The target is the phage head-tail joining protein domain-containing protein from Phycisphaerae bacterium RAS1.

Target sequence: MNLHAALDLHRDTLRGLSTKVTYGRGTARVIVTAFRDATRSAEGDESGGVVSVRTDDWIVDRADLVLEGALIEPRAGDVIREAVDGGVNVYEVVAIAGQPPARPSGNDPRRLRIHTQWIATEAPS

Starting minibinder: QLRLNGYPIDIDVEKLDILTKILKNLGVTVTVEIKEVDGYYEVTFRYTFKDGSIDELTFLVPIQ

Modelled complex:
């Protein structure tokens, strides 16, 4: 096995640290595999100070974001739902601190970093 | 059973171990650091190449 193949396989195995989440807009839903990360940004408050804003980020393959048969771009107000032990965490896609709702992850245009903030934990249904 | 460096992180540790050994034989050292941060494990994989260059990948894994 050559070096590039071994690196690719090692990185592919790390996709086991990814999770399956439900991406939703209105009533449309799609299950996607996502990596979790975080973004910190500086934002001016109305008093002229600077605050640190943190988002919970989800890194997904752009090609997986298909709602009702159409490839979509993440939009503020969309929702990511993560099933966890004892409930469902709900995150809202946000455009804050001068950031769009999503941006390319690194230099790979095939992957998106989606910025969210936790809004609720729902009971299991 | 599925523990990465003693942490309860659900990943194919046997496959990672095999690939880590293959990479070492090809001149790349893989190290793993894990920190607990705000309800997450912050998992960092560091690839150190023969020329001393370093590449890092970081994941936030929710603590169950």
């Amino acid at each position: 096995m050559n070096l590039h193949a071994a690196l690719d396989l090692h990185r592919d195995t790390l996709r086991g640290l990814s999770t399956k989440v439900t991406y939703g807009r209105g009533t449309a839903r799609v299950i996607v595999t996502a990596f979790r990360d975080a973004t910190r940004s500086a934002e001016g408050d109305e008093s002229g100070g600077v605050v640190s804003v943190r988002t919970d980020d989800w890194i997904v393959d752009r090609a997986d974001l298909v709602l009702e048969g159409a490839l979509i771009e993440p939009r503020a107000g969309d929702v990511i739902r993560e099933a966890v032990d004892g409930g469902v965490n709900v995150y809202e896609v946000v455009a804050i601190a001068g950031q769009p709702p999503a941006r390319p992850s690194g230099n790979d245009p095939r992957r998106l970093r989606i910025h969210t903030q936790w809004i609720a934990t729902e009971a299991p249904s | 059973q599925l523990r990465l460096n003693g942490y309860p992180i659900d990943i194919d540790v046997e496959k990672l171990d095999i690939l880590t050994k293959i990479l070492k034989n090809l001149g790349v050292t893989v190290t793993v650091e894990i920190k607990e941060v705000d309800g997450y494990y912050e998992v960092t994989f560091r690839y150190t190449f023969k020329d001393g260059s370093i590449d890092e990948l970081t994941f936030l894994v929710p603590i169950q």

All structures and binding changes here are computed predictions, unconfirmed by measurement.

## Variant 1

Is L16D+Y40L+F49V worse at binding than the starting design?

Result: Yes, it is predicted to be worse. The binder's helix gains a charge and its second strand loses two aromatic rings. Neither design docks reliably, so contacts cannot explain the difference. The start remains the incumbent.

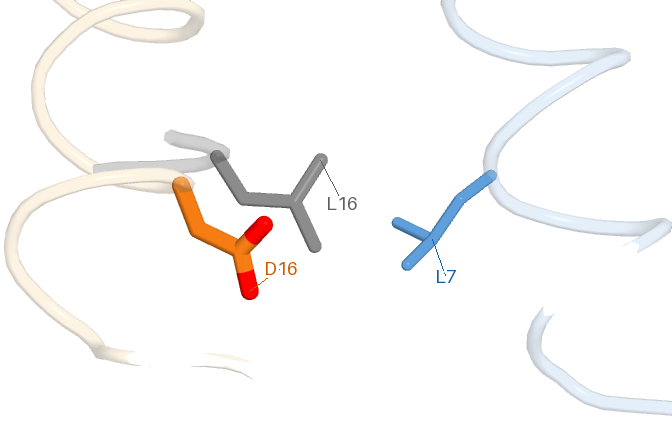
L16D near target L7, with the old side chain overlaid in gray, the new one in orange and the target in blue. Each close-up shows one of several predicted models, with close polar atoms joined by dashes; a bond that most other predictions lack is treated as absent in the text.

## Variant 2

Is D10P+L16Y+L26F favorable or unfavorable for binding?

Result: Favorable in the model, making this the incumbent. A credible interface appears: loop residue P10 rests on target L17, while in the helix Y16 meets target H10 and L14, and F26 covers target N2, L3 and A6. All three rings plausibly suit this leucine-rich, mostly helical surface, though none can take sole credit.

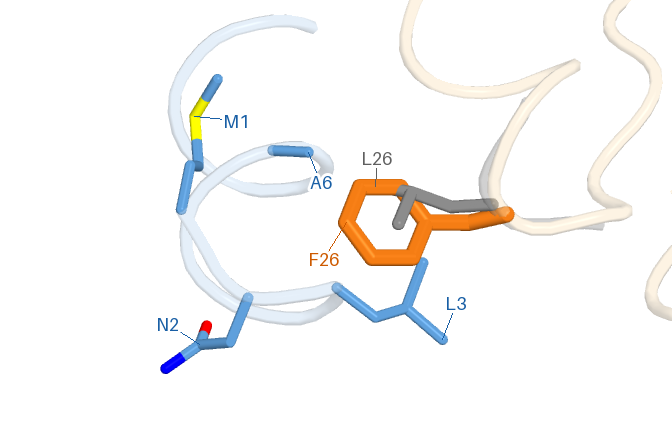
L26F beside target M1, N2, L3 and A6.

## Variant 3

Before L19T+V30I+L57E goes on the order sheet, does it hurt binding?

Result: Yes, predicted binding suffers badly. In the incumbent, L19 lies against target L9 and H10, V30 also meets H10, and L57 grazes target L14, D37 and I59. The variant has no dependable placement, leaving the cause unclear.

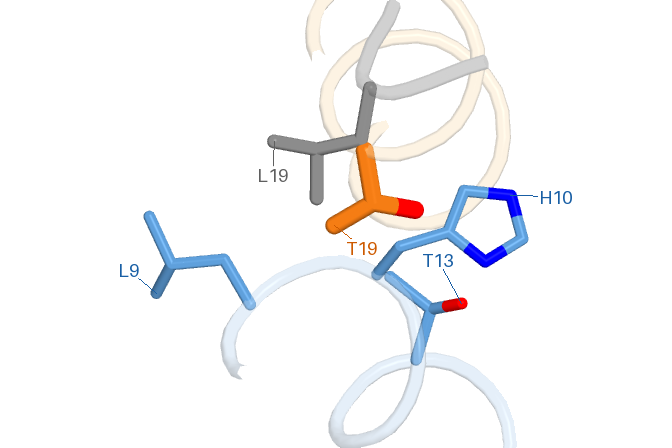
L19T overlaid on the earlier pose, with target L9, H10 and T13.

## Variant 4

Would dropping L19T+V28L+V30I mean missing a better binder?

Result: No, modelled binding declines sharply. Binder V28, which brushes target L3, grows larger, and two side chains bordering target H10 change shape. Disturbed packing there is possible, but the variant's docking is too uncertain to tell.

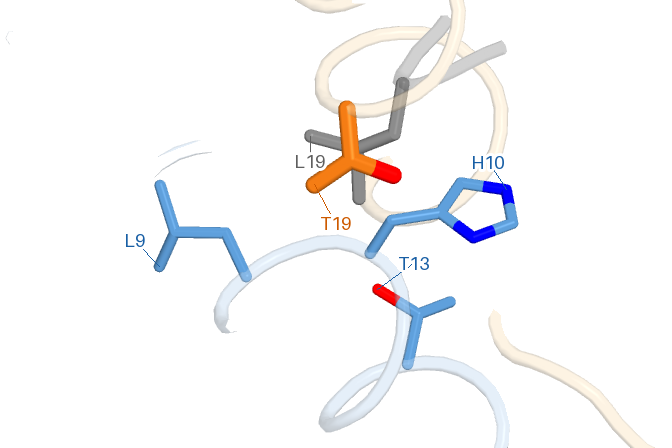
L19T with target L9, H10 and T13.

## Variant 5

Is I9V+L19T+L57E an upgrade over the incumbent?

Result: Yes, it is a predicted upgrade, and all three substitutions carry forward. Binder E57 trades leucine's glancing contacts for a salt bridge to target R11. T19 keeps target L9 and H10 and adds T13, while the shorter V9 eases off target L17. Elsewhere, binder L60 gains a backbone hydrogen bond to target R36, and binder F59 leaves target L17 for I59.

Charge pairing may help, but variant 3 also has L19T+L57E, so keeping V30, adding V9, or both must matter.

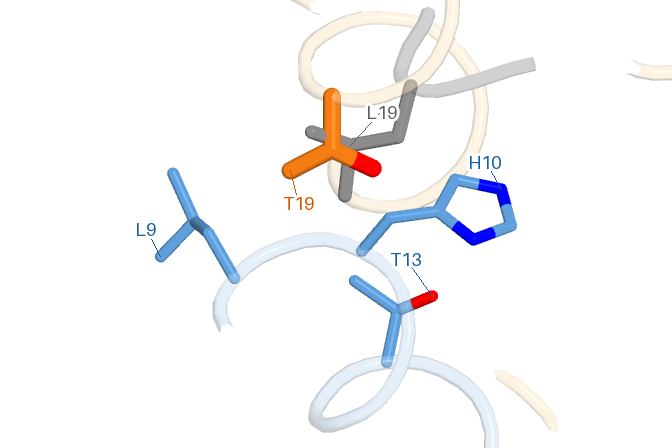
L19T alongside target L9, H10 and T13.

## Variant 6

Does I18K+V30I+V43L bind worse than the incumbent?

Result: Yes, far worse by prediction. Binder position 18 has no lasting contact either way. I30, although larger than valine, only skims target H10, and L43 loses valine's faint touch on target L17. The binder shifts, pulling P10 and I11 off target L17 and Y16 off target H10. Extra bulk in the strands may be responsible.

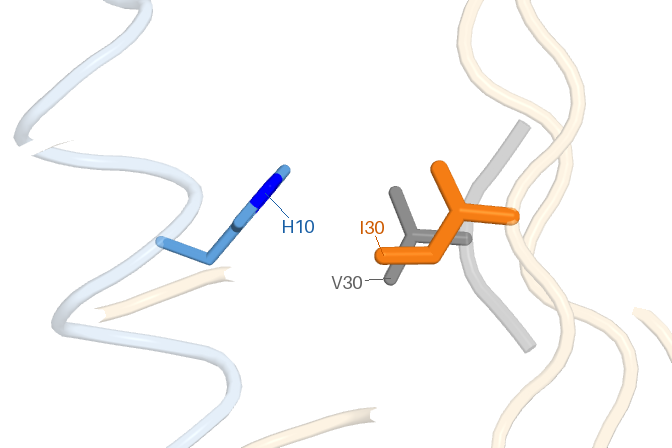
V30I near target H10, with the old binder overlaid on the new pose.

## Variant 7

Is D17E+V30I+V43L good or bad for binding?

Result: Strongly unfavorable, as computed. Binder position 17 stays off the interface, while I30 again loosens on target H10 and L43 misses target L17. The shifted binder pairs E57 with target R15 but separates Y16 from target H10. This echo of variant 6 implicates the shared V30I+V43L.

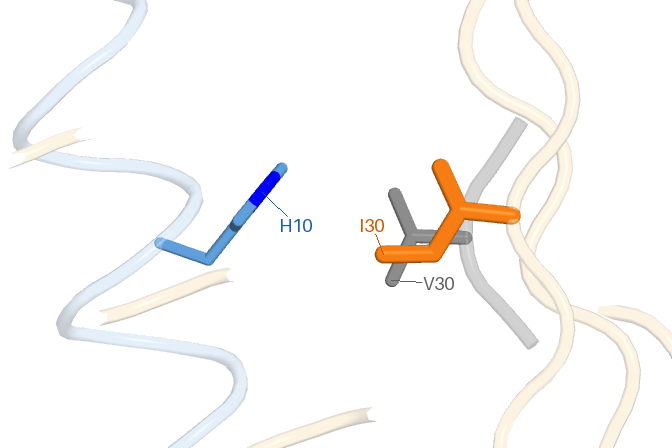
V30I beside target H10.

## Variant 8

Would P10D+Y16L+F26D hurt binding?

Result: Yes, binding is expected to suffer greatly. The binder gives up the rings that cover target L17, H10, L14 and the patch around L3, and no longer docks convincingly. Aspartates are probably poor partners for those leucines.

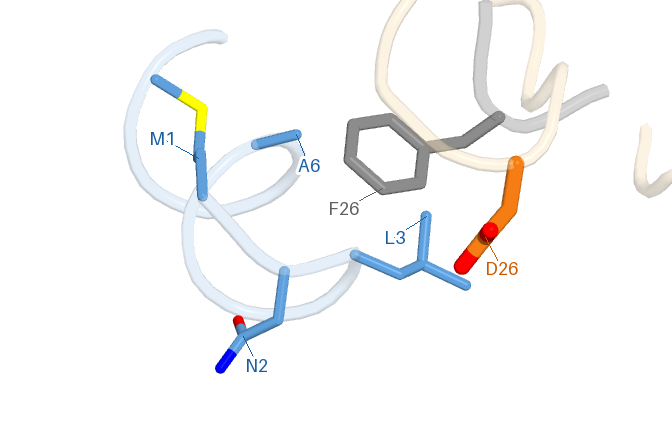
F26D overlaid on the earlier pose, with target M1, N2, L3 and A6.

## Variant 9

If I11Y+F59M+L60N leaves the panel, is a better binder lost?

Result: No, predicted binding falls steeply. In the incumbent, I11 touches target L17, F59 nestles against target F35 and I59, and L60 lies along target R36 and D37. No trustworthy pose remains. Asparagine could still make L60's backbone hydrogen bond, so disrupted side-chain packing seems a likelier cause.

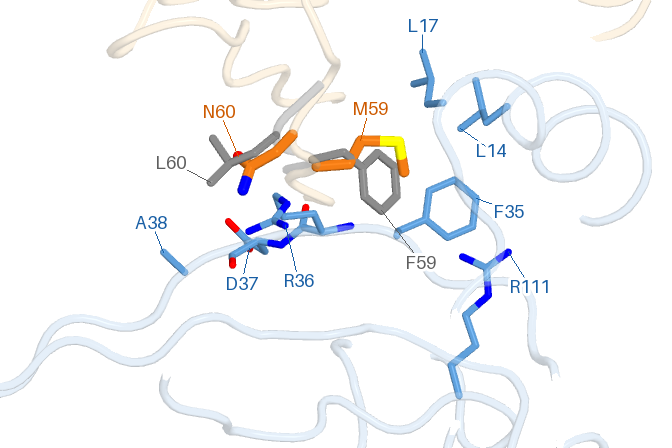
F59M+L60N overlaid on the earlier pose, near target F35, R36 and D37.

## Variant 10

Does V9A+L23A+E57L improve on the incumbent?

Result: No, it is a large computed downgrade. Alanine trims V9's light contact with target L17 and most of L23, which sits among target A6, L7 and H10. L57 cannot form the salt bridge to target R11. Either lost packing or lost charge could explain why docking becomes uncertain.

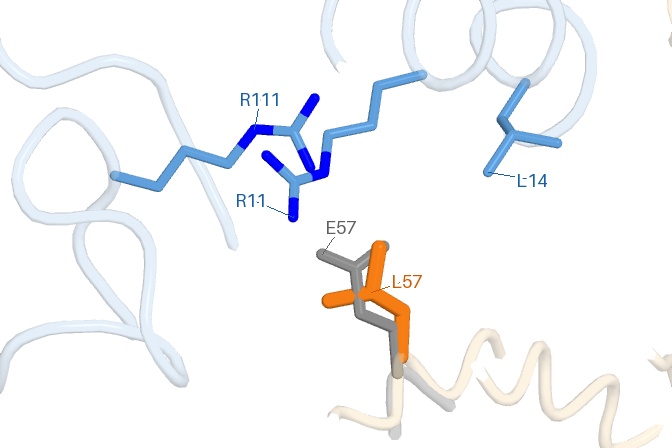
E57L overlaid on the earlier pose, with target R11, L14 and R111.

## Variant 11

Is P10D+I11P+T19L a weaker binder than the incumbent?

Result: Yes, much weaker in the model. Binder P10 and I11 both lean on target L17 beforehand, and no clear pose emerges afterward. Since L19 fits against target L9 and H10 in variant 2, suspicion falls on the loop's new charge and relocated proline.

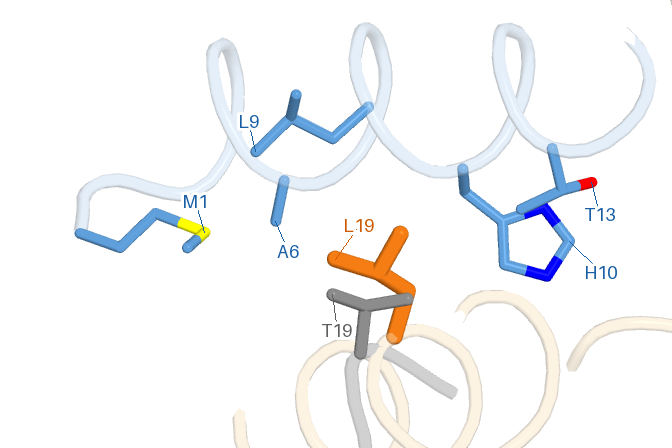
T19L with target M1, A6, L9, H10 and T13.

## Variant 12

Is F26Y+F45W+F59W favorable or unfavorable?

Result: Highly unfavorable, by prediction. The incumbent's F26 covers target L3 and A6, its F45 meets target L14 and L17, and its F59 meets target F35 and I59. Larger rings bearing polar groups may fit these greasy patches poorly, though the variant cannot be placed well enough to check.

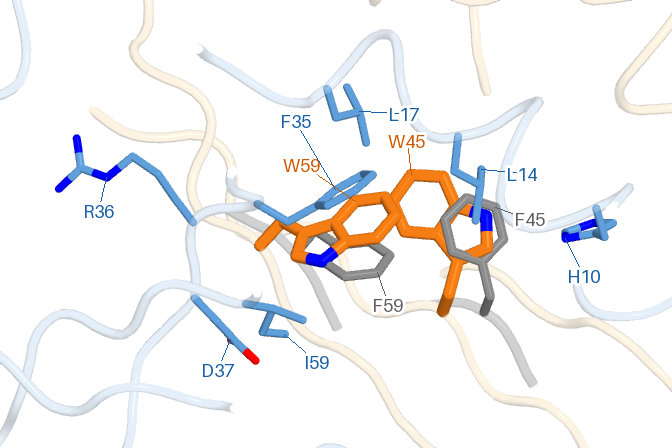
F45W+F59W near target L14, L17, F35 and I59.

## Variant 13

Before ordering V30F+T58K+L60R, should we expect it to hurt binding?

Result: Yes, modelled binding suffers severely. A bulky ring replaces binder V30 beside target H10, and two positive charges replace side chains bordering target R36 and D37. Crowding and repulsion from R36 are both plausible, but there is no reliable pose to distinguish them.

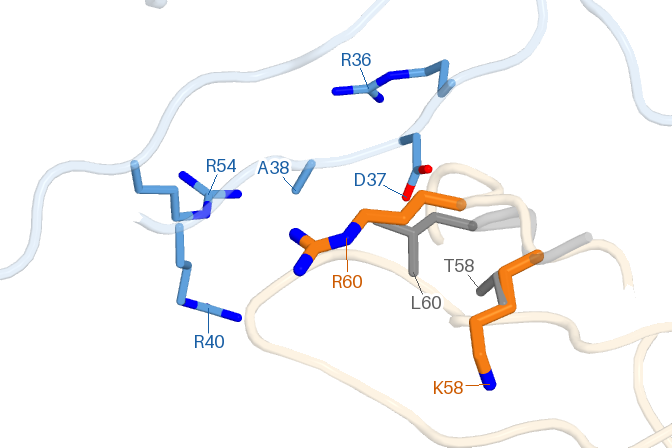
T58K+L60R with target R36, D37, A38, R40 and R54.

## Variant 14

Would skipping D17E+I18K+T20A mean overlooking a better binder?

Result: Yes, it is predicted to bind better and becomes the incumbent. Binder positions 17 and 18 still make no persistent contact, and A20 gives up threonine's hydrogen bond to target H10, now merely grazing it. Binder I11 gains target L14, while T19 loses target T13. The contacts do not explain the gain, though glutamate, lysine and alanine generally favor helices and might steady this one.

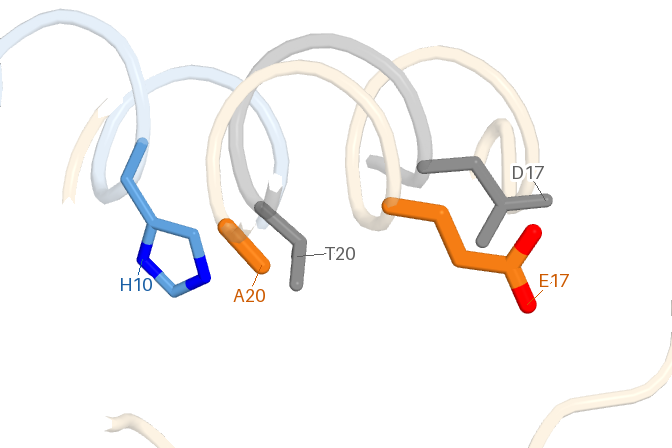
D17E+T20A with target H10.

## Variant 15

Is L2N+V28L+V30I a step up from the incumbent?

Result: No, it is a predicted downgrade. Binder position 2 stays clear of the target, L28 swaps a faint touch on target L3 for contact with L7, and I30 retains target H10. However, binder Y47 loses target L7 and binder D55 loses its salt bridge to target R11, which may outweigh the new packing.

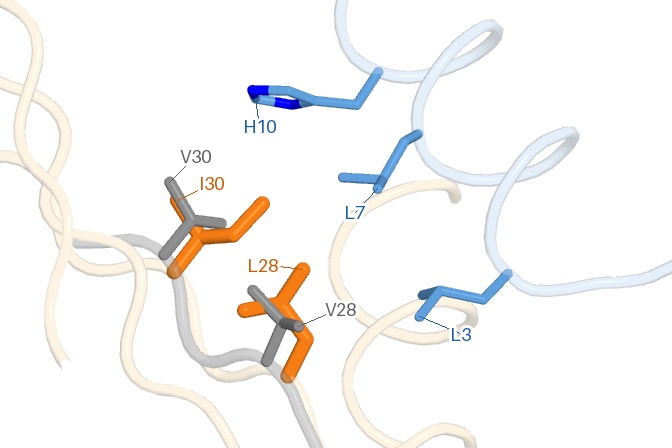
V28L+V30I with target L3, L7 and H10.

## Variant 16

Is P10S+T19V+L60K worse at binding than the incumbent?

Result: Yes, it is computed to be far worse. The binder loses the rigid proline on target L17 and a hydroxyl near target L9 and H10, and gains a positive charge by target R36. Each could contribute, but the resulting pose is too doubtful to say.

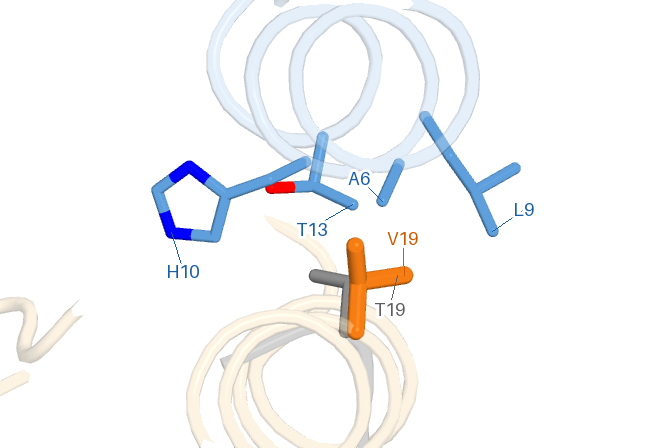
T19V overlaid on the earlier pose, with target A6, L9, H10 and T13.

## What the predictions favor

The best design is variant 14, predicted to bind far better than the start through a confidently modelled interface. It carries I9V+D10P+L16Y+D17E+I18K+L19T+T20A+L26F+L57E.

Final sequence: QLRLNGYPVPIDVEKYEKTAKILKNFGVTVTVEIKEVDGYYEVTFRYTFKDGSIDEETFLVPIQ

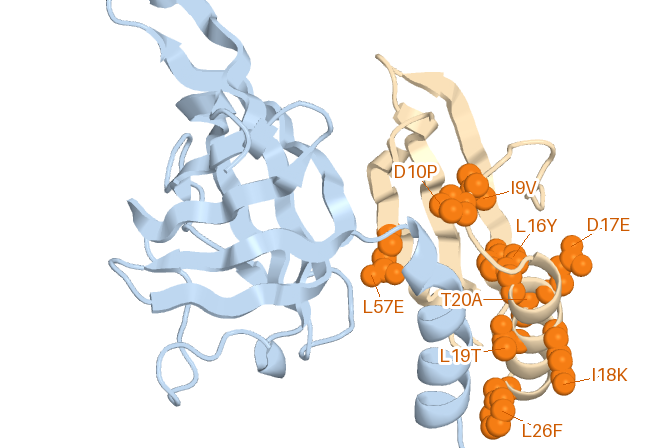
The final complex, with the target pale blue, the binder pale orange and side chains changed from the start as orange spheres.

Along the target's helical face, from L3 to L17, the predictions favor largely hydrophobic cover: binder P10 and I11 in the loop, Y16, L23 and F26 in the helix, and F45, Y47 and F49 in the second strand. Compact binder T19 and V30 border target H10, which also hydrogen bonds to binder Y47.

On the binder's third strand, they favor acidic D55 and E57, which pair with target R11 and R111 respectively in the final model. Nonpolar F59 meets target F35 and I59, and L60 pairs backbone to backbone with target R36.

They disfavor aspartate at binder positions 10 and 26, polar or positive side chains at 60, larger replacements for F26, F45 and F59, and extra bulk at 30, where every variant that enlarges the valine loses. Because the substitutions always come in groups, each preference remains an inference.